Client: The target is a DUF1080 domain-containing protein from Verrucomicrobiota.

Target sequence: MALGLSLLSPSAAPAADGKASDAAGTWTWTVPGRNGGPERKSTLKLAVDGEKLTGKVTSPGRGGNGTPTETAIEDGKIKDGEVSFKVNREFNGNKFIAAYKGKLEGDSIKGKIEIERDGEKQSRDWEAKREVEKKP

Starting nanobody, numbered sequentially along the chain: EVQLVESGGGLVQPGRSLTLSCAASGFTVSTADVGWYRQAPGKQRELVAAILGRRIRYADSVKGRFTISRDNAKNSIYLQMNSLRPEDTALYYCAALDLLSGAEYWGQGTQVTVSS

Consultant: The structures and binding changes here are all computed predictions, not measurements.

Client: What does T31L do?

Consultant: Predicted binding is unchanged, so the working design keeps Thr31. This CDR1 threonine rests against the target's Gln122, whereas leucine only grazes it. The larger hydrophobic side chain apparently finds nothing to bury itself against.

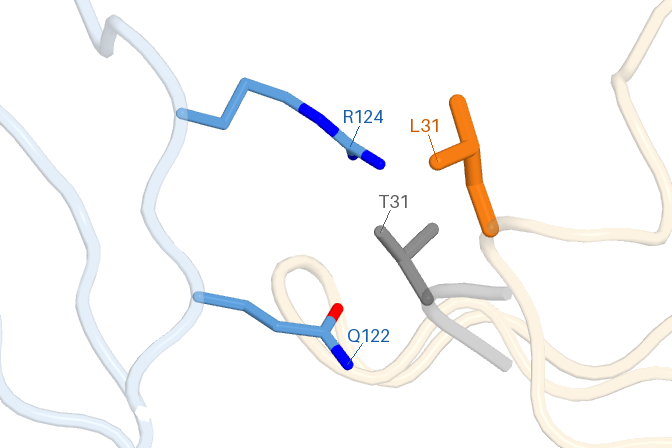
T31L near target Gln122 and Arg124, with the old side chain gray, the new one orange and target residues blue. In every panel, a dashed line is a polar contact in that particular model; the description keeps to bonds found in a majority of the models.

Client: And R54K, in CDR2?

Consultant: It is predicted to be neutral, and Arg54 stays. The arginine lies against the target's Asp118 and hydrogen-bonds with it, while lysine leans on target Glu120 instead. Trading one acidic neighbor for another may be an even exchange.

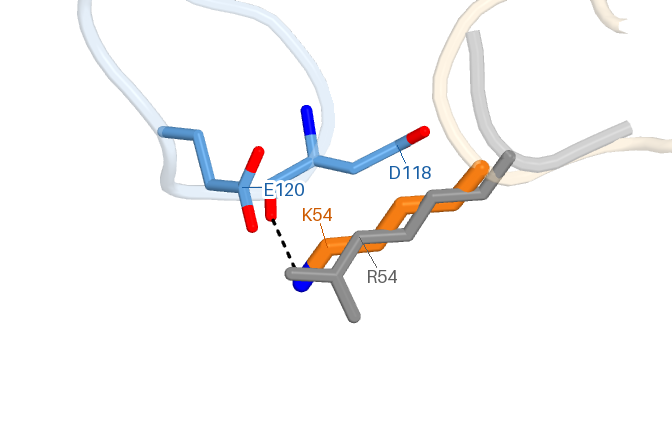
R54K beside target Asp118 and Glu120.

Client: How does L100G+E104K fare?

Consultant: This CDR3 mutant underperforms in silico and is dropped. Leu100 normally covers the target's Ile113, Ile115 and their neighbors, and Glu104 forms a salt bridge with target Arg62. The mutant cannot be placed reliably, so its contacts are unknown. Lost hydrophobic packing and a reversed charge are both plausible causes.

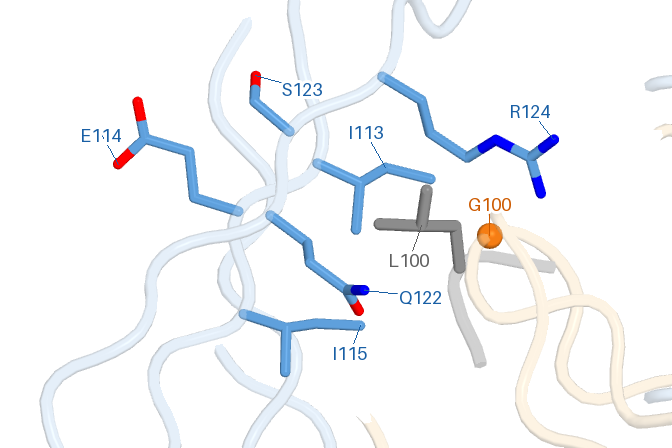
L100G with target Ile113, Glu114, Ile115 and Gln122 through Arg124.

Client: What about A50Y?

Consultant: It scores level with the working design and is not kept. Ala50 in CDR2 hardly reaches the target's Asn92. Tyrosine extends to target Phe91, but the binder's Asp33 loses its packing there and its Leu52 leaves Asn92, so gains and losses may cancel.

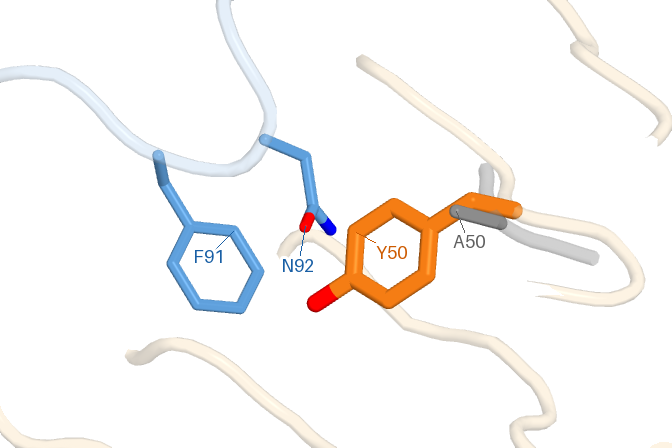
A50Y beside target Phe91 and Asn92.

Client: What happens with V34M+Y105E?

Consultant: Predicted affinity holds steady, and neither mutation is adopted. At CDR1 position 34, both residues merely skim the target's Phe91. In CDR3, Tyr105 hydrogen-bonds to the backbone of target Pro32 and touches Arg34; glutamate replaces those contacts with a salt bridge to target Arg40. This basic loop seems to accept either arrangement.

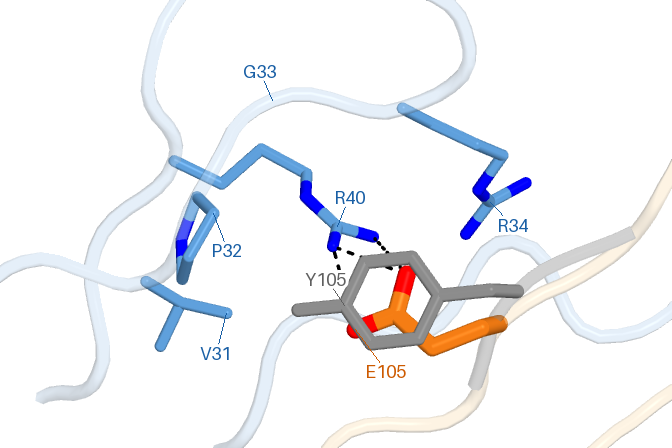
Y105E with target Pro32, Arg34 and Arg40.

Client: And S101Y?

Consultant: Predicted binding is unchanged, so Ser101 remains. The CDR3 serine makes only glancing contacts, while tyrosine settles against the target's Trp29, Val31, Pro32, Ile113 and Arg124. The binder's Val2 loses its contact with Pro32, but the contacts don't really explain why so much new packing brings no gain.

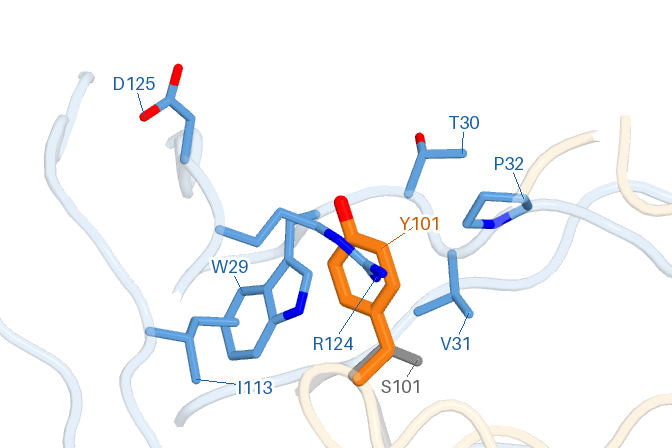
S101Y among target Trp29, Val31, Pro32, Ile113 and Arg124.

Client: What does G102D do?

Consultant: Predicted affinity rises, and Asp102 enters the working design. Glycine at this CDR3 position scarcely engages the target. Aspartate hydrogen-bonds to the target's Ser59 and forms salt bridges with its Arg62 and Arg89. A short polar side chain probably suits this basic site, enough to outweigh some packing lost by the binder's Leu99.

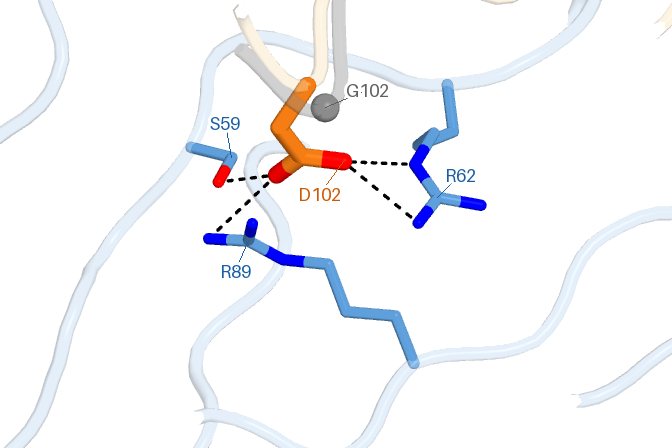
G102D with target Ser59, Arg62 and Arg89.

Client: How about L97Y?

Consultant: It outperforms the working design in silico and is carried forward. Leu97 in CDR3 already sits against the target's Arg62, Phe91 and Phe96. Tyrosine keeps those partners and adds a hydrogen bond to Arg62, while the binder's Leu99 regains target Ile115. A ring with a polar tip plausibly fits a site where phenylalanines meet an arginine.

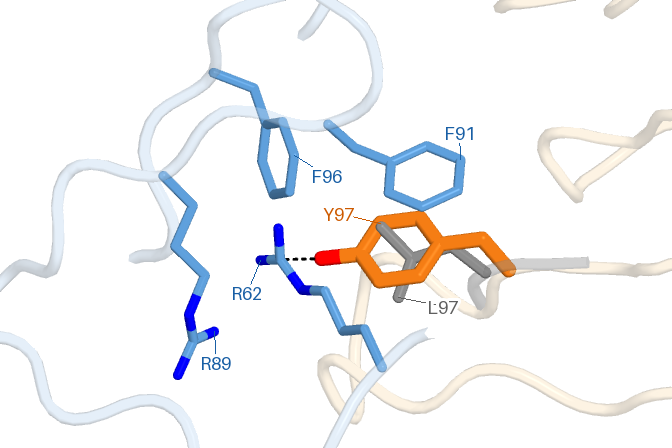
L97Y among target Arg62, Arg89, Phe91 and Phe96.

Client: What comes of R55K+R57K?

Consultant: The pair is predicted to be neutral and is left out. In CDR2, Lys55 gives up arginine's hydrogen bond to target Asn94 and salt bridge to target Asp118. Lys57 preserves the hydrogen bond to the backbone of target Asn92. That suggests the bonds at position 55 contribute little.

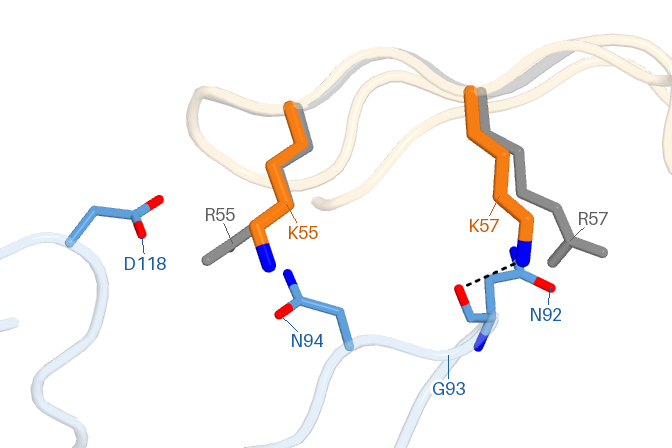
R55K+R57K near target Asn92, Asn94 and Asp118.

Client: And D102N+Y105D?

Consultant: This mutant scores about the same, so the working design stands. Asn102 loses the salt bridges but still hydrogen-bonds to target Ser59 and lies against target Arg89. Asp105 exchanges tyrosine's contact with target Pro32 for packing against Arg34 and a salt bridge to Arg40. Either shape and hydrogen bonding matter more than charge at 102, or the new bridge compensates.

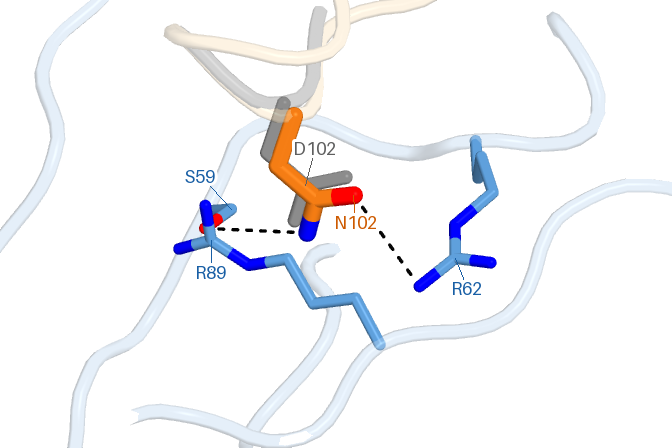
D102N with target Ser59, Arg62 and Arg89.

Client: Where does R55Q+D98L land?

Consultant: It scores above the working design, and both mutations are kept. Gln55 loses arginine's bonds to the target's Asn94 and Asp118. In CDR3, Leu98 loses aspartate's salt bridge to target Arg124 and only brushes target Pro32. The binder's Glu1 and Val2 gain contacts along the target's Gly33 to Asn35, but the contacts at the mutated sites don't explain the result, and neither mutation can be credited alone.

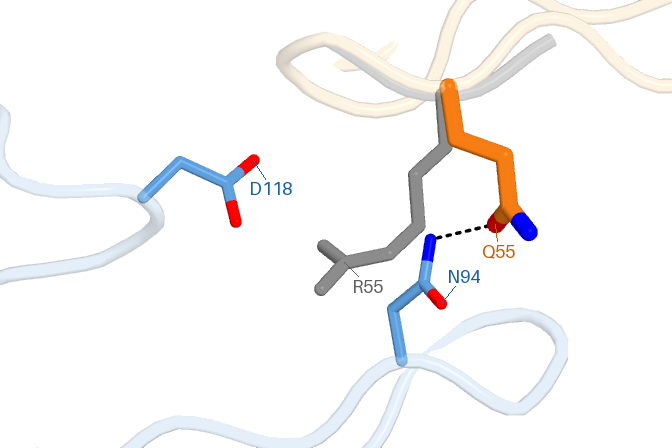
R55Q near target Asn94 and Asp118.

Client: What about R57K by itself?

Consultant: Predicted affinity does not move, and Arg57 stays. In this working design the arginine is only loosely near the target's Asn92, and lysine hydrogen-bonds to that residue's backbone. Such a bond may be worth little more than the bonds to water it replaces.

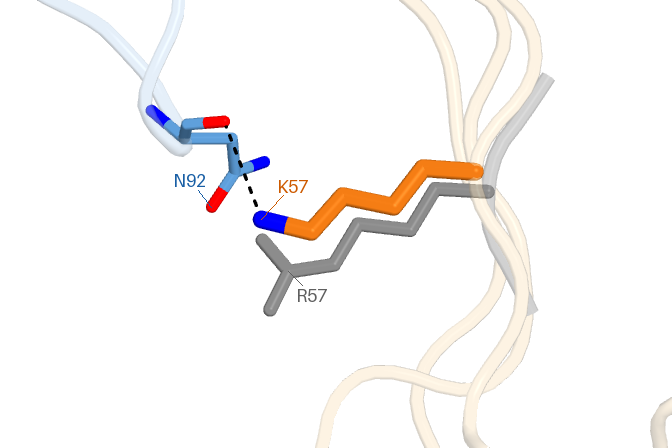
R57K beside target Asn92.

Client: How does D33G+Y97R do?

Consultant: Predicted binding is reduced, so the pair is rejected. Gly33 in CDR1 loses aspartate's salt bridge to target Arg117 and most of its contact with target Phe91. Arg97 hydrogen-bonds to the backbone of target Glu90, but it leaves Phe96 and brings positive charge close to the target's Arg62 and Arg89. The binder also shifts its position. Repulsion and the missing bridge could both contribute.

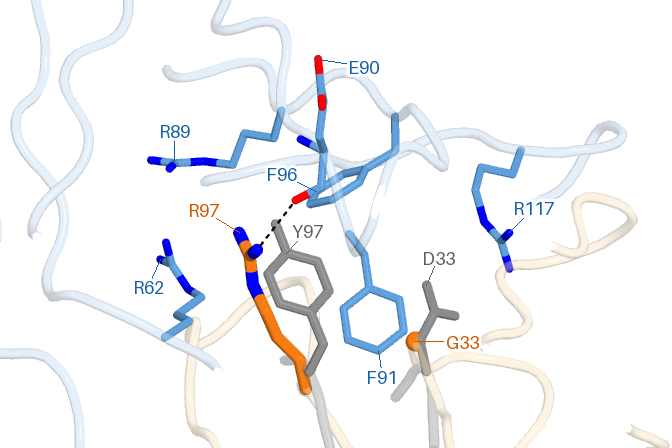
D33G+Y97R among target Arg62, Arg89, Glu90, Phe91, Phe96 and Arg117.

Client: And T31D?

Consultant: It is neutral in silico, and Thr31 remains. Both residues hydrogen-bond to the target's Gln122 through their own backbone. Since leucine is tolerated too, the side chain here seems to matter little.

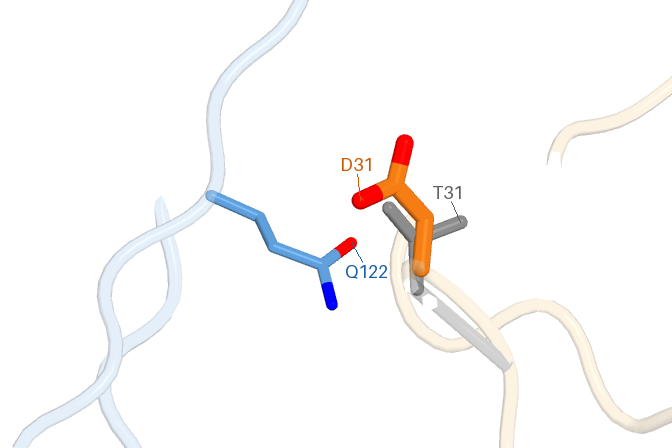
T31D beside target Gln122.

Client: What does L100S do?

Consultant: Predicted affinity falls sharply, so Leu100 is retained. Leucine spans the target's Ile113, Ile115, Gln122, Ser123 and Arg124, whereas serine reaches only Arg124. The binder's Tyr97 also loses its hydrogen bond to target Arg62. A small polar residue probably leaves the hydrophobic face of these strands uncovered, which also fits the earlier mutant containing Gly100.

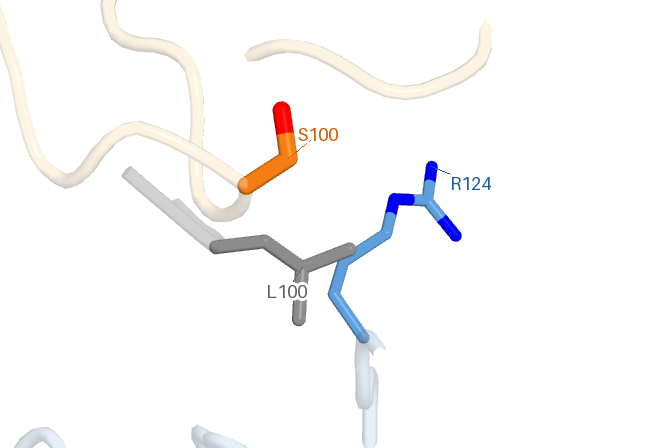
L100S near target Arg124, with the old binder laid onto the new pose.

Client: What about R54Y+Q55H?

Consultant: Predicted binding is unchanged, and neither is adopted. Tyr54 stays against the target's Asp118, trading the backbone hydrogen bond there for packing and a hydrogen bond with target Glu120. His55, like glutamine, hardly meets the target. This part of CDR2 appears permissive.

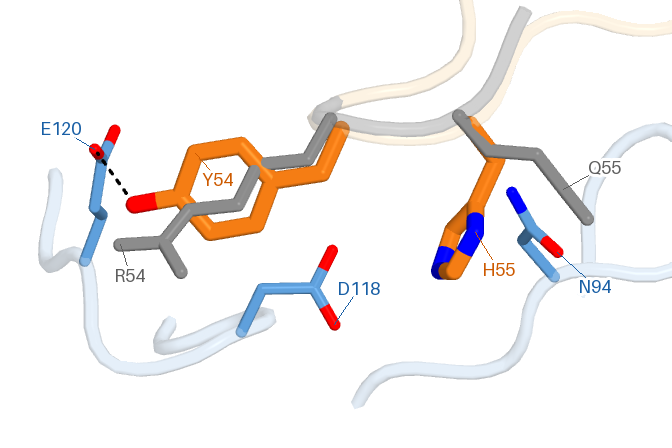
R54Y+Q55H near target Asn94, Asp118 and Glu120.

Client: Which design comes out best overall?

Consultant: The one carrying R55Q+L97Y+D98L+G102D. It scores far above the starting nanobody, and its interface is predicted with confidence.

Its sequence: EVQLVESGGGLVQPGRSLTLSCAASGFTVSTADVGWYRQAPGKQRELVAAILGRQIRYADSVKGRFTISRDNAKNSIYLQMNSLRPEDTALYYCAAYLLLSDAEYWGQGTQVTVSS

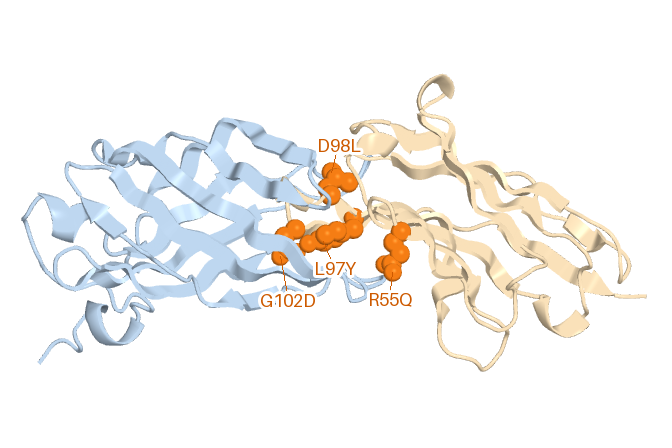
The whole final complex, with the target pale blue, the binder pale orange and side chains that differ from the start as orange spheres.

Client: So what does this target want from a binder?

Consultant: The predictions favor an interface carried by CDR3. They call for a sizeable hydrophobic side chain such as leucine at 100, over the target's Ile113 and Ile115. At 97 they prefer tyrosine, against target Phe91, Phe96 and Arg62. At 102 they favor a short polar residue facing target Ser59, Arg62 and Arg89: aspartate scores above glycine, and asparagine holds level when paired with Asp105. Gln55 and Leu98 are supported only as a pair.

Binder positions 31, 50, 54, 57 and 101 tolerate the substitutions tried, but extra contacts there bring no predicted gain. The clearest thing to avoid is shrinking Leu100. With less certainty, because the evidence comes from double mutants, the predictions also disfavor removing Asp33 from beside target Arg117, or putting positive charge at 97 or 104, near the target's arginines.